Design review of an antibody Fv against a Mucilaginibacter DUF4844 protein

The target is a DUF4844 domain-containing protein from Mucilaginibacter sp. The site is an acid-rich helix together with a neighbouring helical stretch and the surrounding loops. All structures and binding effects here are computed, not measured.

Target sequence: MKSLFTLMFIAVMTTVCAQEQSTMKVNPDARQKLSQFIQQSKFDGEPNTSFNGLSNPKLKPQLNALLNLAAKDFLATVSMHPTEKKFQDNIKKGLDRFNTYADELDTEDKERICHYFEELMDCVGLQSSNGLLNKWI

Starting Fv: VH: QVKLVESGGGVVQPGRSLRLSCEASGFTIGFYGSHWVRQAPGKGLEWVAVIRLSGSNKYYADSVKGRFTISRDNSKNTVFMQMDSLRAEDTAVYYCHRGRPDILTGKNYWGQGTLVTVSS VL: DIQMTQSPSTLSASVGDRVTITCRASQSIYLALAWYQQKAGKAPKLLIYKGFKLESGVPSRFSGSGSETDFTLTISSLQPDDVATYYCQQHVNYKLTFGQGTKVEIK

This is the structural model for those sequences.
Amino acid sequence: MKSLFTLMFIAVMTTVCAQEQSTMKVNPDARQKLSQFIQQSKFDGEPNTSFNGLSNPKLKPQLNALLNLAAKDFLATVSMHPTEKKFQDNIKKGLDRFNTYADELDTEDKERICHYFEELMDCVGLQSSNGLLNKWI
Amino acid sequence: QVKLVESGGGVVQPGRSLRLSCEASGFTIGFYGSHWVRQAPGKGLEWVAVIRLSGSNKYYADSVKGRFTISRDNSKNTVFMQMDSLRAEDTAVYYCHRGRPDILTGKNYWGQGTLVTVSS
Amino acid sequence: DIQMTQSPSTLSASVGDRVTITCRASQSIYLALAWYQQKAGKAPKLLIYKGFKLESGVPSRFSGSGSETDFTLTISSLQPDDVATYYCQQHVNYKLTFGQGTKVEIK
Repeated sequence: MKSLFTLMFIAVMTTVCAQEQSTMKVNPDARQKLSQFIQQSKFDGEPNTSFNGLSNPKLKPQLNALLNLAAKDFLATVSMHPTEKKFQDNIKKGLDRFNTYADELDTEDKERICHYFEELMDCVGLQSSNGLLNKWI
Repeated sequence: QVKLVESGGGVVQPGRSLRLSCEASGFTIGFYGSHWVRQAPGKGLEWVAVIRLSGSNKYYADSVKGRFTISRDNSKNTVFMQMDSLRAEDTAVYYCHRGRPDILTGKNYWGQGTLVTVSS
Repeated sequence: DIQMTQSPSTLSASVGDRVTITCRASQSIYLALAWYQQKAGKAPKLLIYKGFKLESGVPSRFSGSGSETDFTLTISSLQPDDVATYYCQQHVNYKLTFGQGTKVEIK
């Protein structure tokens, strides 16, 4: 009984370790780009785009802070053995923070939020959110 | 009104080069990812390349890696594809396509295409 | 890469018939599937996105269903205007892939 659980536990641990051993190649300028993202004014209306500013402009400081917190999560991952999975976990956690505001976000707001996460992905060279953006929107 | 217009197609011999252009109007090209998708005569759609929002992140189909280069000039609101070492199998209509693979919400635009014919 | 297997390759039906086209992904793509209609000499036109959501201006006889790996496009009552080739496309990552296409014809 204990030998079977020990063998199964070792097998699971080995599989998890193998899956998480791959370090992702991060863009050399990722930290600079993430810092610039944090300093950038967000949720302004953008000419020649679908985004004319937030449907509720009073939320701008709160939503800006949530994006900057996501960028700080990315910065931490860049410093601590980055993997695609860790960045995707950062995306999920970051998107979950916006769920508190779900009733105050229209489709254009949600599209812009997802687009900011694509900007974060480009900062580090993450090729895919593994469907997280499309699932959330 | 959002519009994508491709140009630069033509008839060329194998081994030669062409440069395709895709000019956007009604939106800022660098705000979105831009794709090239091609369709050989009588065949299905084949993705060829993408340039991401940042412009430095570019990805290619294996069939064109090392021969095709996607680029963007934000001041001209235009995406380009330099096609070198052209082969007969590159004969296709080439579409410029604005899509968001992670957040496809119906704002999905295609140009009318430009024909590239590679023949002896 | 994510491979998209679409069937049938050709479908012939009468006006008013219910038509189904299937698409299978080689791995889970969640709901990240689009359906396109392409008429001869024209660019593809988006019909369905997010697996089931109808694009604005698309007739309600078109519907999409499925998730993960198995998806279906349905035309509830085929019309002459629906003669076209239909493609599925995954959009879970930036390296897009398409199904091989289904040509729909009227008998």

Binder residues are marked HC or LC for the heavy or light chain, and unmarked residues are the target's. Numbering is sequential along each chain and follows no antibody scheme. Each trial is compared with the parent sequence, the best design up to that point, and its swaps are dropped unless noted.

Trial 1, HC L104Q, is predicted to bind far worse. The CDR-H3 leucine only grazes N134, yet the glutamine variant cannot be placed reliably on the target. So light a contact does not explain the loss.

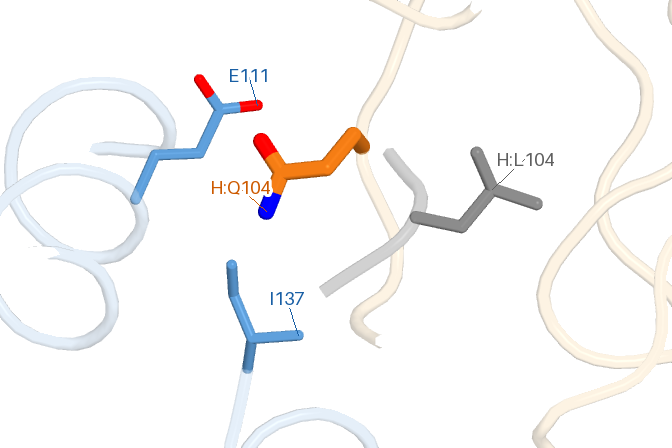
HC L104Q overlaid on the parent pose near E111 and I137, with the old side chain gray, the new one orange and target residues blue. Dashes in these pictures mark polar contacts in a single prediction; the text goes by what most predictions agree on, which may be fewer bonds.

With HC R100H in trial 2, the modelled interaction gets stronger. The CDR-H3 arginine hardly reaches E118, whereas histidine hydrogen-bonds to it and lies against both it and H115. A compact ring seems to suit this acidic spot better than a long, flexible cation. HC D102 also gains contacts with M121 and S129, although hydrogen bonds to N48 and N130 are lost elsewhere. The swap enters the parent sequence.

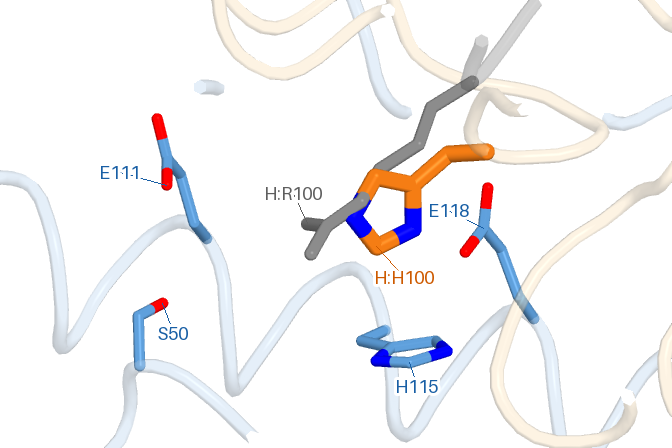
HC R100H with S50, E111, H115 and E118.

Trial 3 makes LC N93R, and predicted binding is weaker. The arginine keeps this CDR-L3 position's contact with S128 and adds a salt bridge to E84. Heavy-chain contacts shift too, with gains at N27, K33 and H115 and losses at E118, M121 and D122. Those losses on the acidic helix may outweigh the new charge pair.

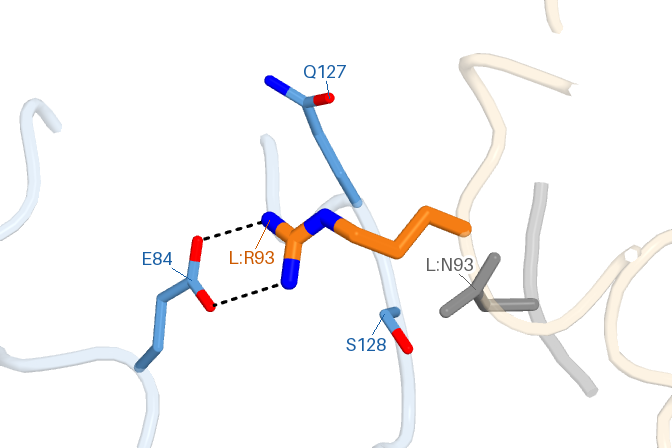
LC N93R with E84, Q127 and S128.

In trial 4, HC S56T/H100N/P101N/I103R is predicted to destabilize the complex severely. HC R103 forms salt bridges with E111 and E118, and HC T56 hydrogen-bonds to K33. However, both asparagines only brush E118, and HC D102 loses contacts with E118 and M121. Charge pairing apparently cannot replace the close fit of CDR-H3, though no single swap can be blamed.

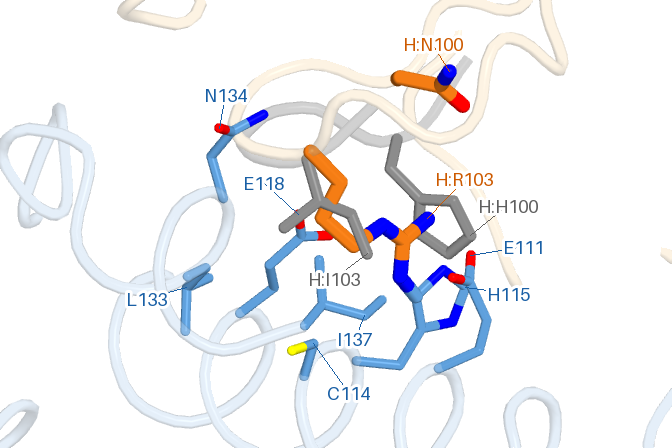
HC I103R and HC H100N with target residues including E111, H115 and E118.

Trial 5 combines HC F31S/G33A/I103F with LC Y30D and is predicted to bind better. HC F103 retains the isoleucine's packing against C114, L133 and N134 and extends it to H115, E118 and I137, plausibly filling this partly hydrophobic patch more completely. In CDR-H1, HC S31 trades broad packing for a hydrogen bond to N48 and keeps its backbone bond to H115, while HC A33 makes no lasting contact. LC D30 gives up the tyrosine's packing against G131 and K135. The contributions cannot be separated, and all four swaps are carried forward.

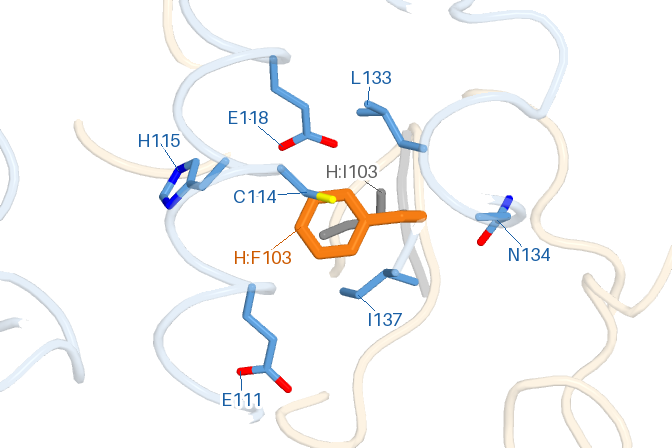
HC I103F with target residues including C114, L133, N134 and I137.

Trial 6 pairs HC S56W/H100A/D102Y with LC V92Q, and predicted binding is much weaker. The swaps remove the histidine ring from H115 and E118, replace the aspartate beside M121, and enlarge two lightly engaged residues. No dependable binding mode emerges, so the cause stays unresolved.

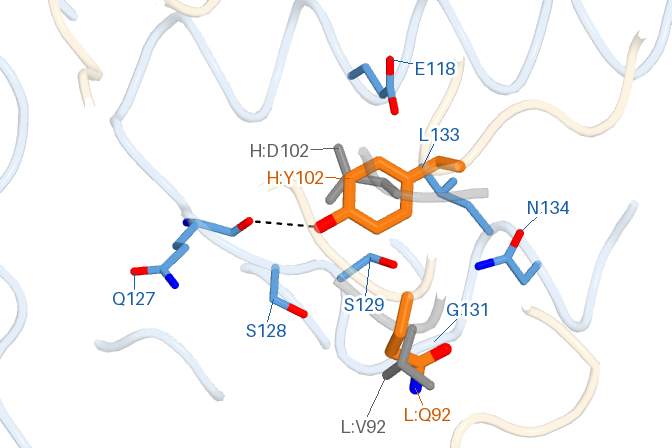
HC D102Y and LC V92Q with target residues including E118, S128 and N134.

Trial 7 applies LC N93R to the current parent sequence, and predicted binding is essentially unchanged. Both side chains now merely skim S128, no bridge to E84 forms, and LC Y94 loses its hydrogen bond to Q127. The contrast with trial 3 suggests that a swap's effect depends on the surrounding sequence.

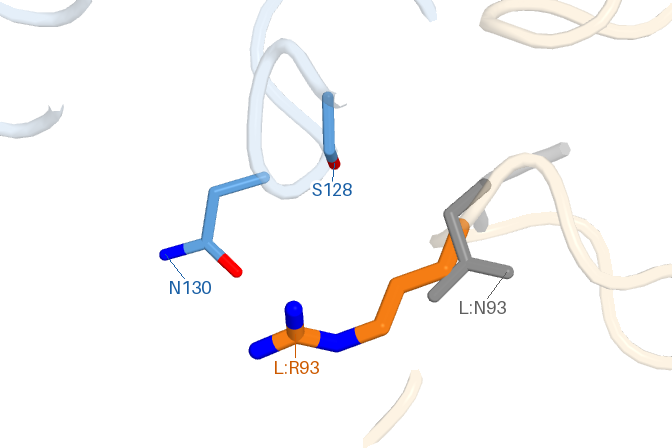
LC N93R with S128 and N130.

HC D102H, in trial 8, is predicted to bind far worse. The aspartate rests against E118 and M121, and its backbone hydrogen-bonds to E118 and N134. Its negative charge looks unfavorable so near E118, yet the histidine variant finds no convincing placement. The ring may be too large, or the carboxylate itself may matter.

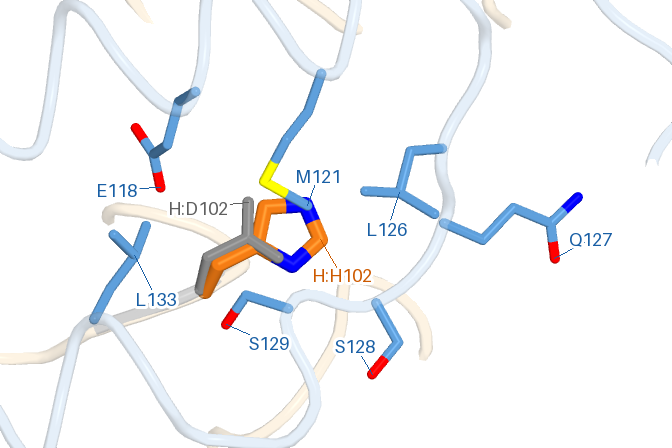
HC D102H with target residues including E118, M121 and S129.

Trial 9 joins HC F27T/P101N to LC A32T/Y94H, and the modelled interaction gets much weaker. HC N101 exchanges the proline's packing against E118 for a backbone hydrogen bond, and LC H94 still touches Q127 but lacks the tyrosine's hydrogen bond. Contacts at the two new threonines change little. Losing the proline's rigidity could loosen CDR-H3, but that swap is not tested alone.

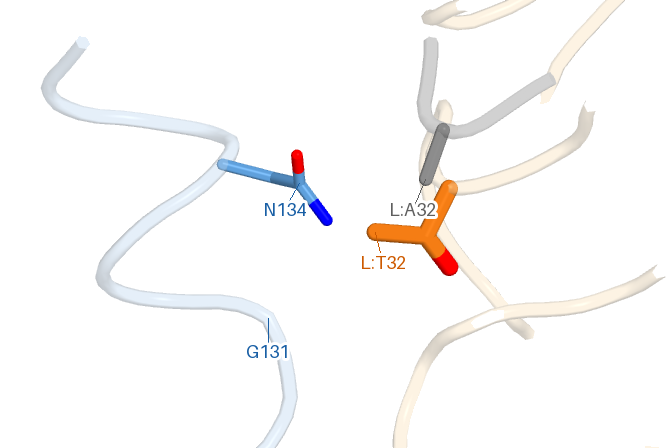
LC A32T with G131 and N134.

In trial 10, HC S31T/Y32Q/N57K with LC Y94V is predicted to destabilize the complex greatly. In the parent sequence, HC Y32 lies against T49 and H115, LC Y94 engages Q127, and HC S31 bonds to N48, while HC N57 makes only faint contacts. Removing two aromatic rings is a plausible cause, but the variant's position is too uncertain to read new contacts.

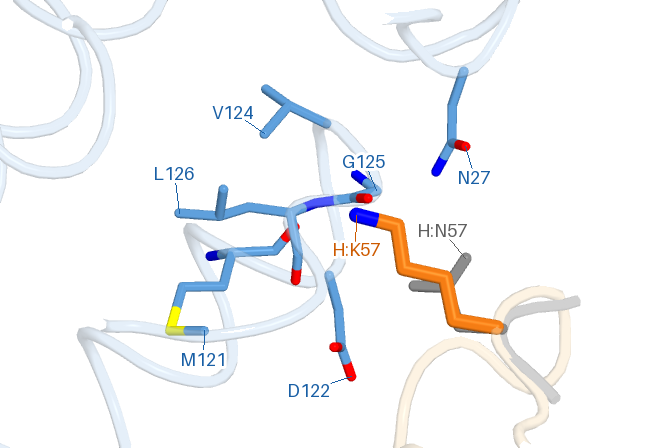
HC N57K overlaid on the parent pose near N27, D122 and G125.

Trial 11 makes HC D102A, and predicted binding is far weaker. The aspartate that sits against E118 and M121 is cut to a methyl group, and no reliable complex results. Since both a smaller and a larger residue fare badly, crowding alone is an unlikely explanation. Aspartate's particular shape and polarity probably support the loop's fit.

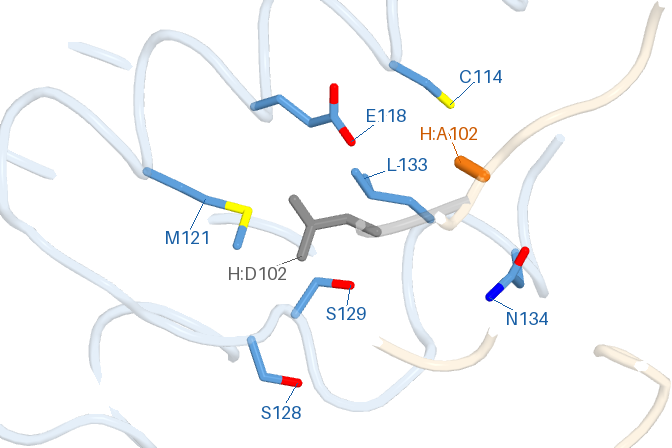
HC D102A overlaid on the parent pose near E118, M121 and N134.

With HC S56N in trial 12, the modelled interaction stays about level. Either side chain only grazes K33, which suggests that this CDR-H2 position contributes little.

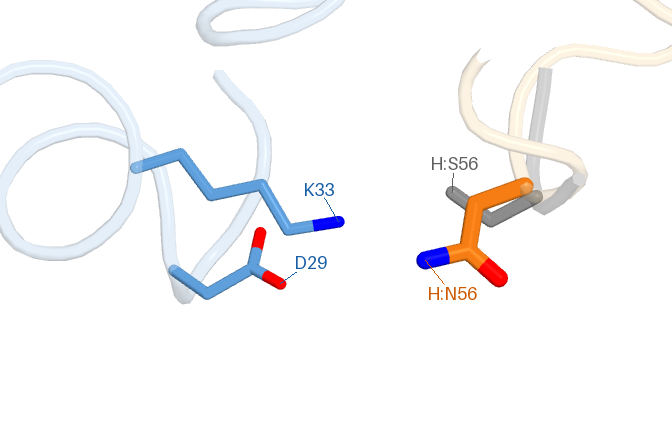
HC S56N with D29 and K33.

Trial 13, HC L53G, is predicted to bind much worse. Glycine preserves the backbone hydrogen bond to D122 but cannot pack against E119 as leucine does, and neighbouring HC S54 loses its contacts with D122. The leucine likely both covers the helix and steadies CDR-H2.

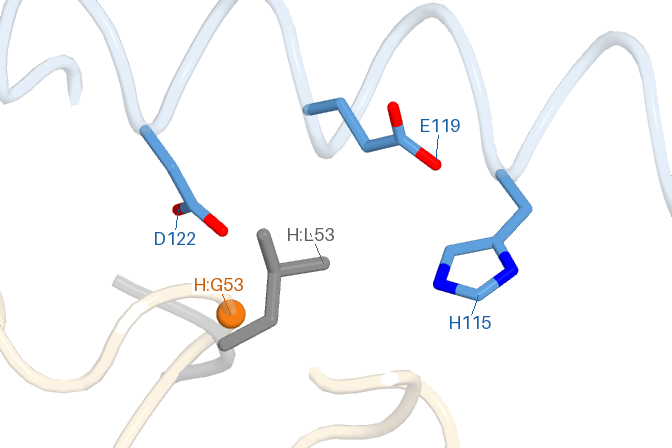
HC L53G with H115, E119 and D122.

In trial 14, HC F27R/Y32I/F103N/L104Y makes the modelled interaction far weaker. The rings that meet T49 and H115 and the patch around C114 and L133 are both removed, and HC L104, already sensitive in trial 1, is replaced. Any of these could contribute, and the variant has no trustworthy pose to distinguish them.

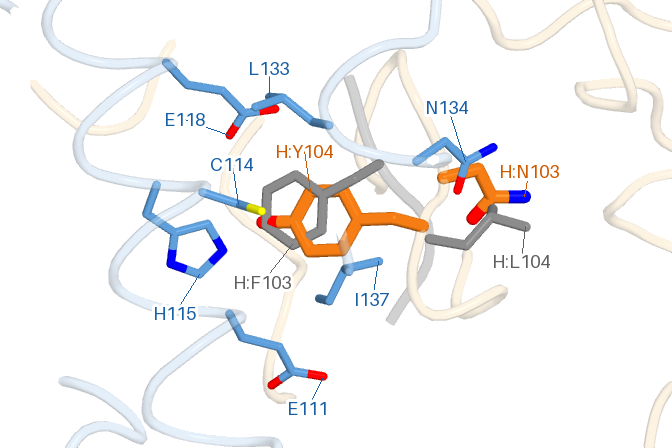
HC F103N/L104Y with target residues including C114, L133, N134 and I137.

HC R52S, in trial 15, is predicted to destabilize the complex sharply. The arginine packs against D122 and forms a salt bridge with it, whereas serine offers only a hydrogen bond. HC L53 also loses its backbone bond to D122. New hydrogen bonds elsewhere do not compensate, suggesting that this site needs the arginine's reach and charge.

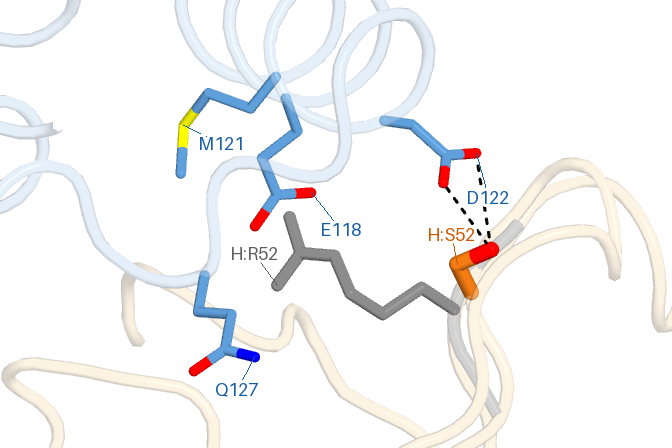
HC R52S with E118, M121, D122 and Q127.

Trial 16 makes HC K107R, and predicted binding hardly moves. The lysine touches S50 and forms a salt bridge with E111, while the arginine only brushes E108 and E111. That bridge appears to be worth little, perhaps because it is exposed to solvent.

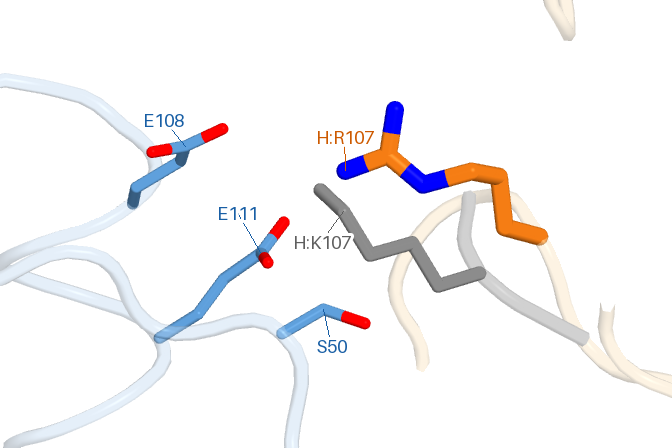
HC K107R with S50, E108 and E111.

With HC H100Y in trial 17, predicted binding is stronger. Tyrosine keeps the packing against H115 and E118, gives up the hydrogen bond to E118, and both contacts and hydrogen-bonds to E111. The longer aromatic side chain seems to span more of the helix while still offering a donor to a glutamate. The swap is kept.

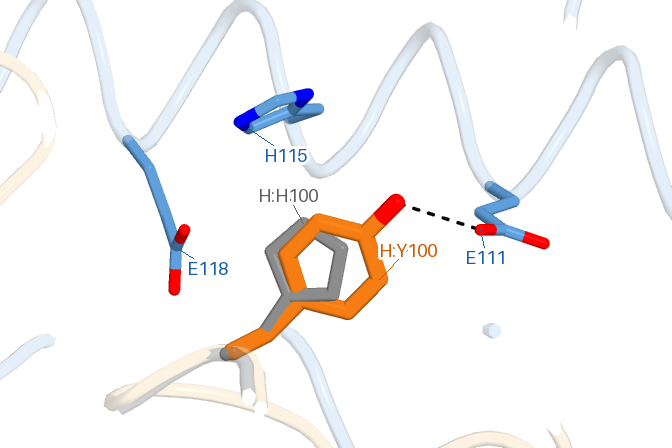
HC H100Y with E111, H115 and E118.

The best design overall carries HC F31S/G33A/R100Y/I103F and LC Y30D. It is predicted to bind far better than the starting Fv, and its interface is modelled with confidence.

Final Fv: VH: QVKLVESGGGVVQPGRSLRLSCEASGFTIGSYASHWVRQAPGKGLEWVAVIRLSGSNKYYADSVKGRFTISRDNSKNTVFMQMDSLRAEDTAVYYCHRGYPDFLTGKNYWGQGTLVTVSS VL: DIQMTQSPSTLSASVGDRVTITCRASQSIDLALAWYQQKAGKAPKLLIYKGFKLESGVPSRFSGSGSETDFTLTISSLQPDDVATYYCQQHVNYKLTFGQGTKVEIK

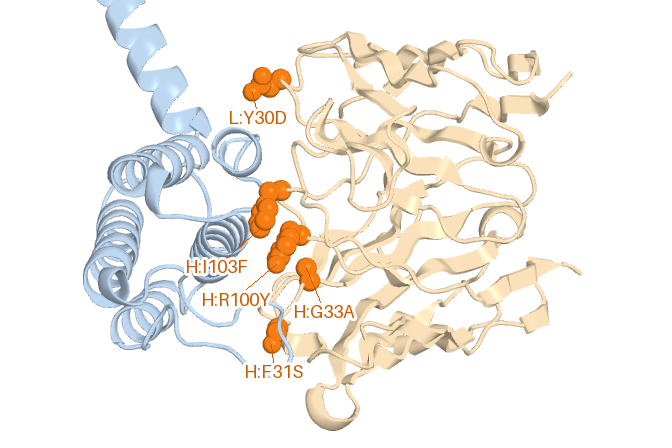
The whole final complex, with the target pale blue, the binder pale orange and side chains that differ from the start as orange spheres.

The predictions favor a binder that fits closely along the helix from E111 to D122. In CDR-H3, that means a ring with a hydrogen-bond donor at HC 100, with tyrosine ahead of histidine and both ahead of arginine. It also means keeping HC D102, despite the nearby like charge, and HC L104, despite its sparse contacts. HC F103 on the patch formed by C114, L133 and I137 looks favorable, as do HC P101, HC Y32 and LC Y94, though the evidence for these comes only from combined swaps. In CDR-H2, the predictions favor the long, positive HC R52 at D122 and the aliphatic bulk of HC L53 against E119.

HC 56 and HC 107 tolerate conservative swaps. The predictions argue against trimming the CDR-H2 anchors, stripping aromatic rings from the core of the interface, or adding arginine simply because the target is acidic, since no variant that introduces one improves predicted binding.